# Changing a minibinder against a Streptomyces barstar family protein

Our target was a barstar family protein from Streptomyces.

Target sequence: MKCDWWTDLPPWVHGVSKSKAIEVIERSPSSIVIFRLQGSGMRDTHDLFLEFKRKMSFPGYFGHNWPALEDCLFDMTWLPSPGGYLLLIDDWSLVLSESKDEIPVLLRILEDAGSSWSQYPEAGVPFNTLLVREDEEGDV

Starting binder: MTAEDYRKAKKELFKVNPELAFKYIRNKKAGSLLGEGKMEEFKKVIREILKEPEVQKHPELKKVIEKLLQ

Predicted starting complex, target first:
Amino acid sequence: MKCDWWTDLPPWVHGVSKSKAIEVIERSPSSIVIFRLQGSGMRDTHDLFLEFKRKMSFPGYFGHNWPALEDCLFDMTWLPSPGGYLLLIDDWSLVLSESKDEIPVLLRILEDAGSSWSQYPEAGVPFNTLLVREDEEGDV
Amino acid sequence: MTAEDYRKAKKELFKVNPELAFKYIRNKKAGSLLGEGKMEEFKKVIREILKEPEVQKHPELKKVIEKLLQ
Repeated sequence: MKCDWWTDLPPWVHGVSKSKAIEVIERSPSSIVIFRLQGSGMRDTHDLFLEFKRKMSFPGYFGHNWPALEDCLFDMTWLPSPGGYLLLIDDWSLVLSESKDEIPVLLRILEDAGSSWSQYPEAGVPFNTLLVREDEEGDV
Repeated sequence: MTAEDYRKAKKELFKVNPELAFKYIRNKKAGSLLGEGKMEEFKKVIREILKEPEVQKHPELKKVIEKLLQ
């Protein structure tokens, strides 16, 4: 499967195996900033917002809610201006496992962030998310 | 105003005028205020954005932003 993790073209959210995620990290251009979030620490919305805040250095005004998450992902001005962003969410099967009805909200926000950054003035900025699952079919 | 309405309006802002959307959405804390249930403070932020001369010059952008006050 050809997925260009460093482009600003859709789709922006990708399901990948653990072995593929390792390969992507190893091949990533130095201009792409990588954030790694641990799905095992994001089983409900409260913990998810803390993990995002911690791993992506969200500012102190972050309100720990879905609109606040969206705003921060569309902003990113507190970080150096890289050539693009790559967000890896490890242990995807555990993410929001205690709040599964919120999973569609998370996915829409991540896709919308990719779409919005693709419209950045002058040239689009890649913003891609990898949802990392265990290898093989037993990783459901 | 729901979080889903906010998301939809924001997505529309980025399609209508990305440059001004990036300029005026950043560092405004609007989403945090909305999610915290601080509706009056949220609307105050939106009204300040509407007062910006560059926003007033763009009717399509202005219309989308005005949806956030409903």

Every structure and binding effect here was computed, and none was measured.

## 1. F14Y and G31S

We began with F14Y and G31S. Binder F14 lay against target F74 and S116, while G31 hydrogen-bonded through its backbone to target D71. The pair was predicted to weaken binding greatly, and no reliable pose emerged. Both changes add bulk, so crowding at either site was possible.

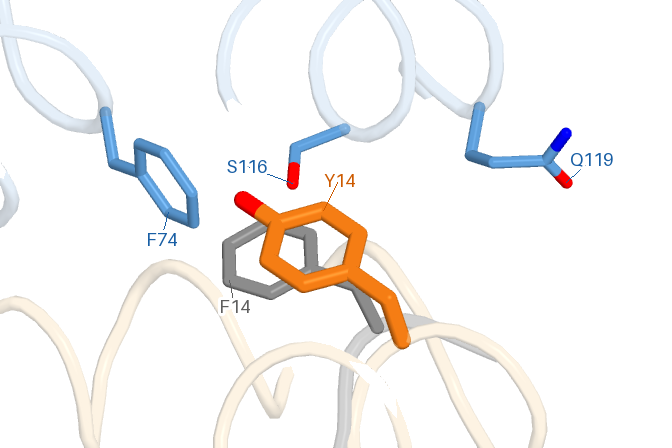
F14Y near target F74, S116 and Q119, with the old side chain gray, the new one orange and target residues blue. Throughout, dashed lines are the polar contacts of just the one model drawn; the description keeps to bonds found in a majority of the models.

## 2. N27A

Next came N27A, at a residue whose backbone hydrogen-bonded to target D75. Predicted affinity was essentially unchanged. The alanine only grazed target Y61 and D75, suggesting that the asparagine had contributed little. We stayed with the starting design.

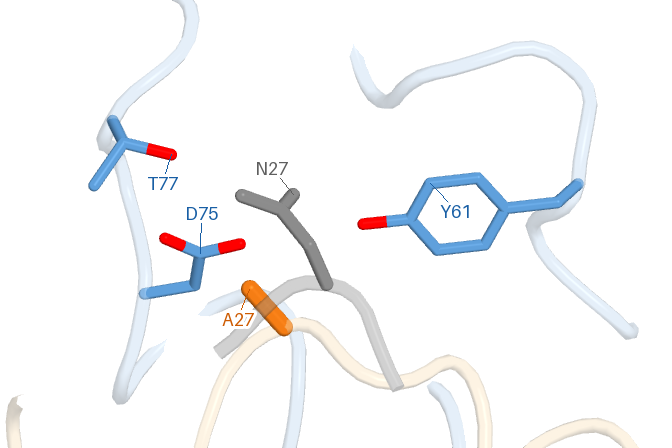
N27A beside target Y61, D75 and T77.

## 3. E4D, F14Y and R26T

This round combined E4D, F14Y and R26T. Binder E4 formed a salt bridge with target R108, F14 touched target F74 and S116, and R26 held target D75 by charge, packing and a hydrogen bond to its backbone. The variant underperformed badly in silico, with no dependable pose. Shortening E4 and R26 may have broken their charge pairs.

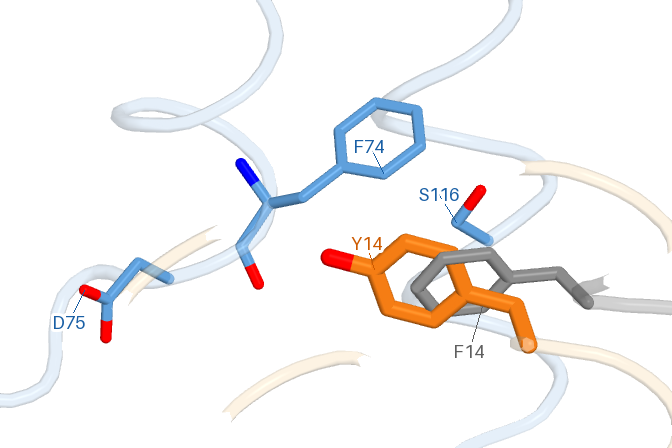
F14Y with target F74, D75 and S116.

## 4. F22V and R26Q

In the binder's second helix, F22V replaced a ring nestled among target S116, W117, Y120 and P121, and R26Q replaced the partner of target D75. Predicted affinity was far lower, and the model could not place the binder convincingly. Perhaps valine filled too little space while neutral glutamine gave up the salt bridge.

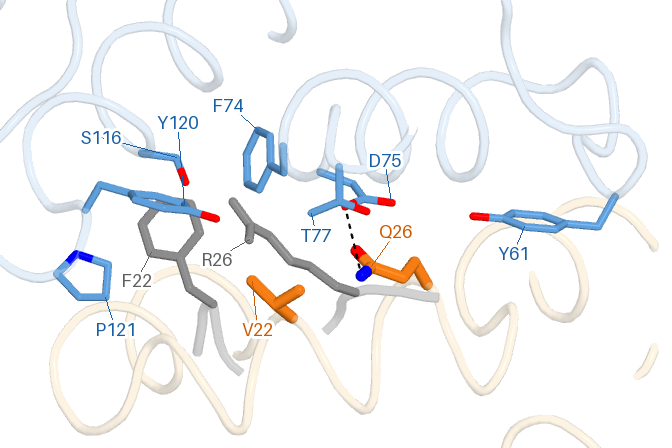
F22V and R26Q among target D75, S116, Y120 and P121.

## 5. R7I, F22L and R26K

Here we had R7I, F22L and R26K. Binder R7 rested against target E70 and R108 and paired with D112; F22 met the patch around target Y120, and R26 held target D75. Together they were predicted to weaken binding sharply. With no trustworthy pose, we could only suspect that this acidic surface missed the arginines.

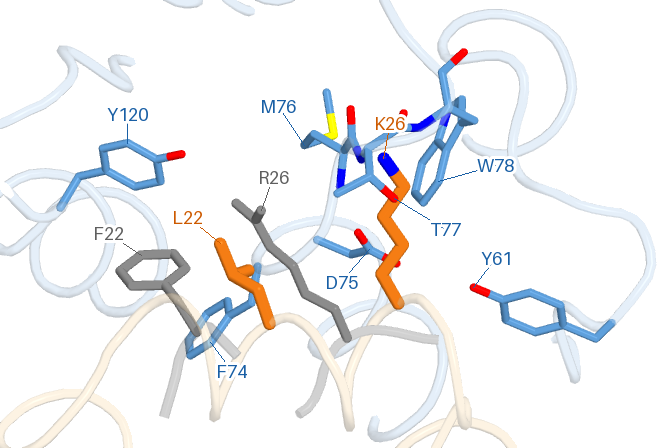
F22L and R26K near target F74, D75, T77 and Y120.

## 6. Y6R, P18A and N27S

Then came Y6R, P18A and N27S. Binder Y6 packed against target P67 and D71 and hydrogen-bonded to the latter, P18 touched target Q119, and N27's backbone bonded to target D75. The trio heavily underperformed the running best in silico, leaving the pose uncertain. Since N27 had tolerated alanine, the tyrosine and proline seemed the likelier losses.

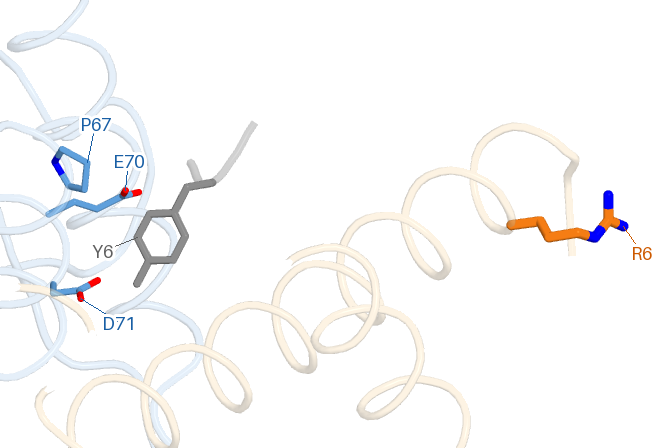
Y6R next to target P67, E70 and D71.

## 7. K11R, E19Y and R26K

K11R, E19Y and R26K altered the binder's salt bridge to target D112, its contact with target P121 and its hold on target D75, respectively. Predicted affinity was much lower, with no credible pose. Both positive charges were preserved, so side-chain shape may have mattered, or else the change from glutamate to tyrosine.

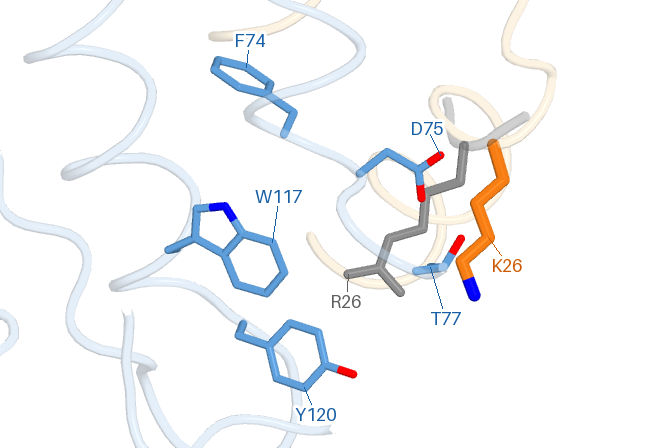
R26K near target F74, D75 and T77.

## 8. A3W

Now consider A3W, early in the binder's first helix, where alanine touched only target P67. This change was predicted to strengthen binding, and it became the running best.

The tryptophan spread across target W66, P67, V105 and I109 and hydrogen-bonded to E70. Its broad ring probably covered a hydrophobic patch that alanine had left open. Binder R7 and K10 also gained salt bridges to target E70, although binder Y6 slipped off target P67, and binder F14 and F22 left target S116.

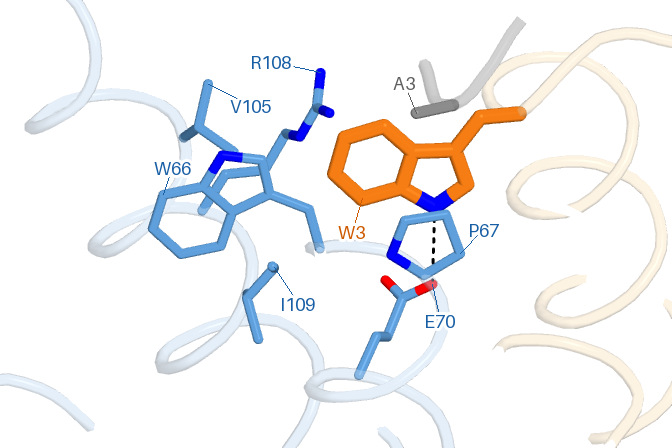
A3W among target W66, P67, E70, V105 and I109.

## 9. F14R and S32R

On that background came F14R and S32R. Binder F14 leaned on target F74, and S32 hydrogen-bonded to the backbone of target Y61 and G63. The pair was predicted to weaken binding severely, and no clear pose survived. Long, charged arginine plausibly suited neither the aromatic contact nor the close approach to the loop.

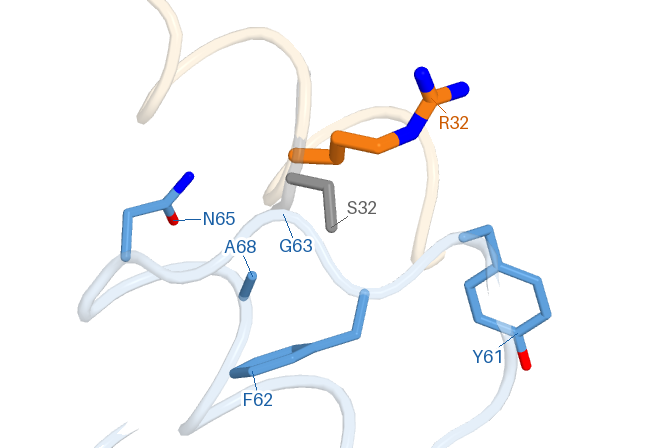
S32R at target Y61, G63 and N65.

## 10. P18I

P18I replaced the proline in the binder's second helix that touched target Q119. It underperformed in silico. Isoleucine contacted target Y120 instead, and binder R26 lost its hydrogen bond to the backbone of target D75. Proline may have helped position this helix.

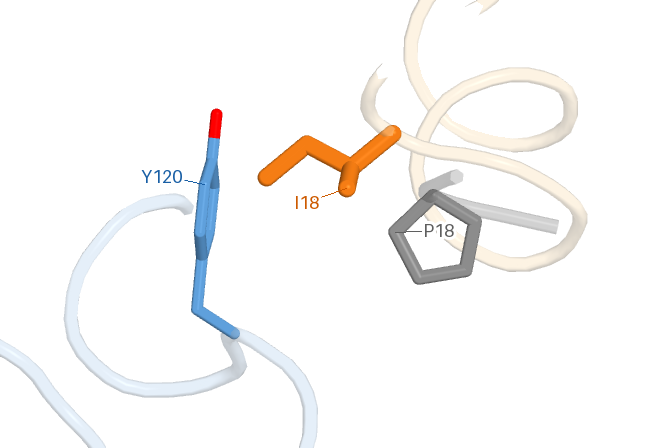
P18I beside target Y120.

## 11. K11E and F14Y

Next, K11E and F14Y changed the binder's salt bridge to target D112 and its ring against target F74. Predicted affinity was lower. Tyrosine still met F74, but glutamate found no lasting partner. Reversing the charge beside an aspartate was a likely cost, though the added hydroxyl could have contributed.

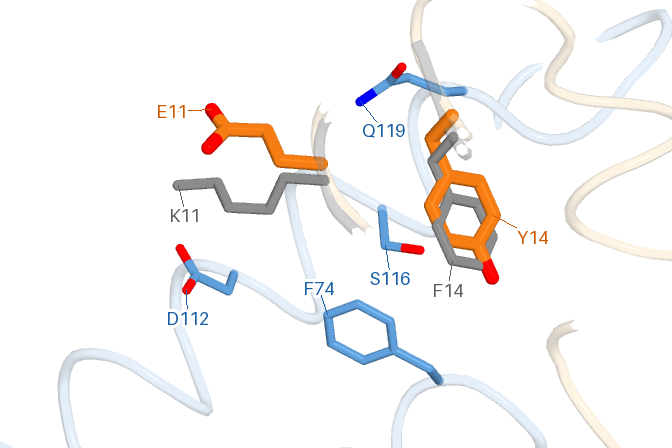
F14Y and K11E with target F74, D112 and S116.

## 12. K15R and E36Y

K15R and E36Y lay at the fringe, where binder K15 brushed target Q119 and E36 brushed target G63 and N65. The variant performed about as well as the running best in silico and was not kept. Arginine remained marginal, while tyrosine packed against target G63 and hydrogen-bonded to the backbone of H64. Extra contacts, you see, need not bring a predicted gain.

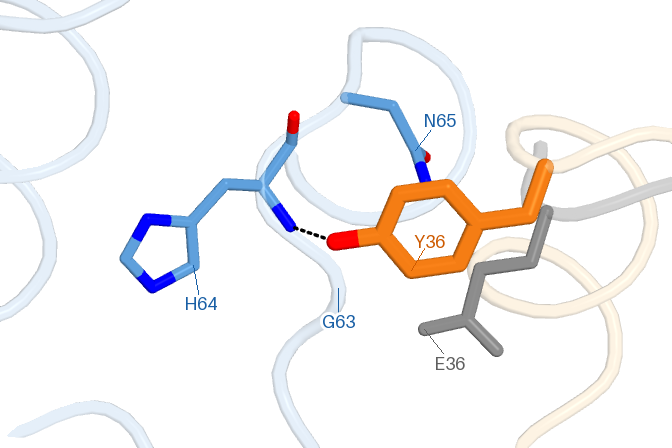
E36Y near target G63, H64 and N65.

## 13. W3Y, R7D and K11N

Back in the binder's first helix, we had W3Y, R7D and K11N. W3 covered the patch around target W66, R7 paired with target E70 and D112, and K11 also paired with D112. Predicted affinity was drastically lower, and the pose was unresolved. Removing positive charges and placing an aspartate among acids probably hurt, as might the smaller ring.

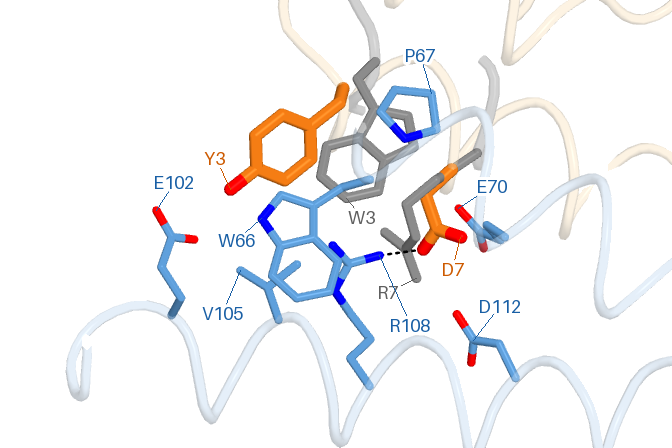
W3Y and R7D facing target W66, E70, V105 and D112.

## 14. R7P and G31E

R7P and G31E replaced the arginine bridging target E70 and D112 and the glycine whose backbone bonded to target D71. This design underperformed by a wide margin in silico, without a convincing pose. Proline could have disrupted the helix, and glutamate could have crowded or repelled D71.

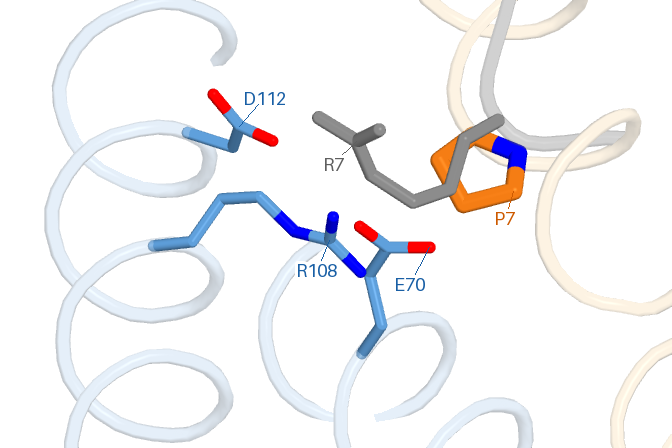
R7P near target E70, R108 and D112.

## 15. E19K and F22R

Now take E19K and F22R. Binder E19 touched target P121, and F22 lay against target W117, Y120 and P121. The pair was predicted to strengthen binding greatly and became the running best.

Lysine made no stable contact, but arginine reached target D75 and T77, forming a salt bridge with D75 and a hydrogen bond to its backbone. Binder R26 gave up that hydrogen bond and its packing on D75, and binder W3 lost its bond to target E70. Meanwhile, binder F14 and P18 settled against target Y120, with P18 also reaching P121.

Arginine offered a charge pair that valine and leucine could not, which may explain the gain. Still, the two changes were never separated, and E19K may have helped by making the binder more positive toward an acidic target.

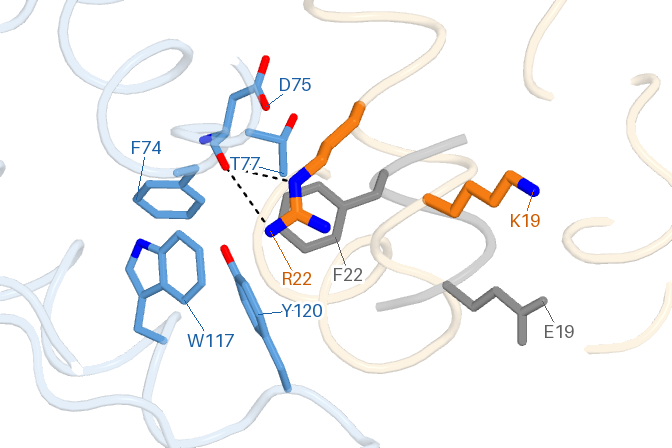
F22R and E19K, with target F74, D75, T77 and Y120.

## 16. I25V, Q56E and V64Q

Of I25V, Q56E and V64Q, only the first lay at the interface, where isoleucine touched target D71; the others sat in the binder's fifth and sixth helices. The trio outperformed the running best in silico and was carried forward. Valine still touched D71, and the other two stayed clear of the target, so the contacts did not explain the gain.

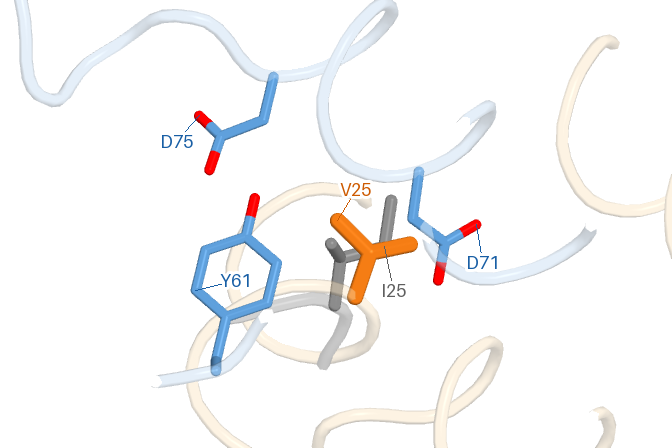
I25V near target Y61, D71 and D75.

## 17. S32Y and G35Y

In the binder's third helix came S32Y and G35Y. S32 hydrogen-bonded to target Y61, G63 and N65, while G35 skimmed target N65 and P67. Predicted affinity was far lower, with no reliable placement. The large rings probably could not fit so close to the target's loop.

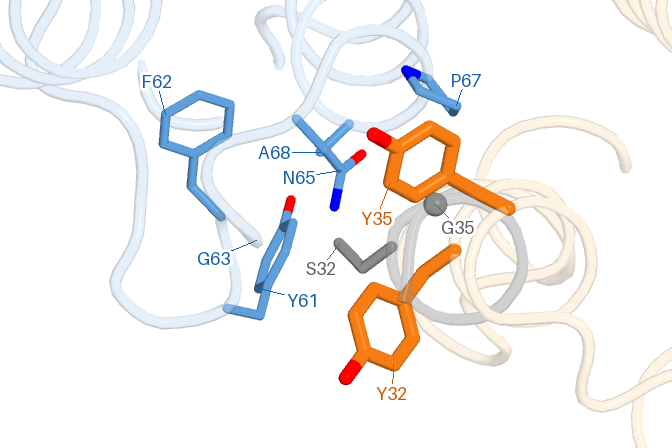
S32Y and G35Y beside target Y61, G63, N65 and P67.

## 18. E12Q, F14Y and G31M

This round joined E12Q, F14Y and G31M. Binder E12 had no persistent target contact, F14 met target F74 and Y120, and G31's backbone bonded to target D71. The combination was predicted to weaken binding dramatically, leaving no firm pose. Because a variant with F14Y had kept its pose in round 11, crowding at position 31 was a reasonable suspect.

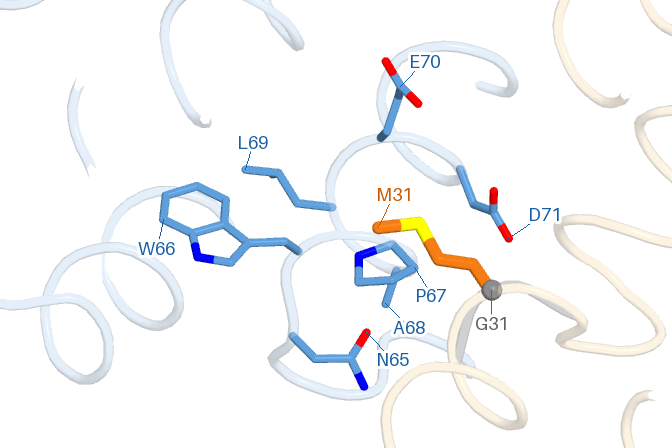
G31M near target N65, A68 and D71.

## 19. F14L

F14L replaced the binder's ring against target F74 and Y120. Alone, it underperformed markedly in silico. Leucine kept F74 but lost Y120. Binder K10 also stopped packing against target E70, and binder K11 and R22 lost hydrogen bonds to target S115 and the D75 backbone. Phenylalanine's shape apparently helped seat the surrounding interface.

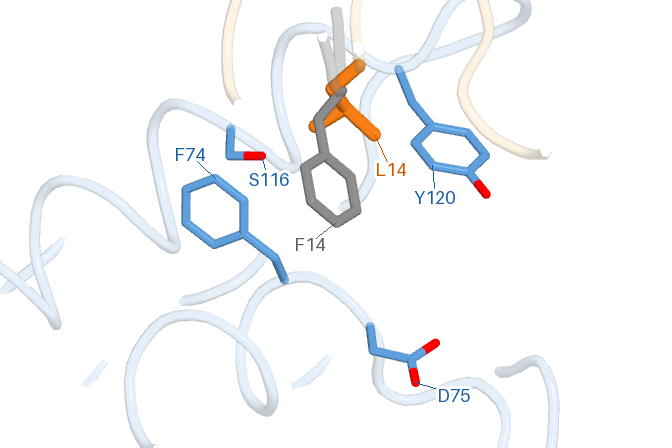
F14L with target F74, S116 and Y120.

## What this target wants from a binder

The best design overall came from round 16 and carried A3W, E19K, F22R, I25V, Q56E and V64Q. Its predicted affinity was far higher than the starting binder's, and its interface was modelled with confidence.

Final binder: MTWEDYRKAKKELFKVNPKLARKYVRNKKAGSLLGEGKMEEFKKVIREILKEPEVEKHPELKKQIEKLLQ

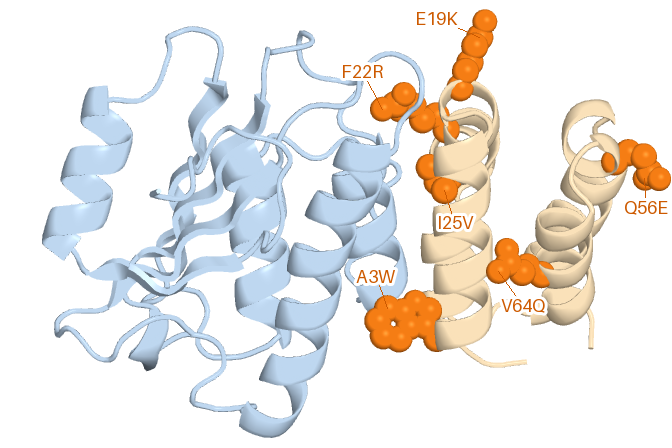
The whole final complex, with the target pale blue, the binder pale orange and side chains that differ from the start as orange spheres.

So what did the predictions favor? First, they favored well-fitted rings on the binder: tryptophan at 3 over target W66, P67, V105 and I109, phenylalanine at 14 against target F74 and Y120, and proline at 18 against target Y120 and P121. Each had support from a single change.

Second, they favored positive side chains facing the target's acids: binder R7, K10 and K11 along target E70, D71 and D112, and R22 at target D75. Around these, binder E4 paired with target R108, Y6 and V25 met target D71, and R26 reached target Y61 and T77.

Third, they favored small residues at binder positions 31, 32 and 35, with G31 bonding to target D71 and S32 to the target loop from Y61 to N65.

The things to avoid, by these predictions, were bulk in that tight stretch, acids at 7 or 11, and replacing F14 or P18. Most of those warnings came from combined changes, so they applied more firmly to the combinations than to any one residue.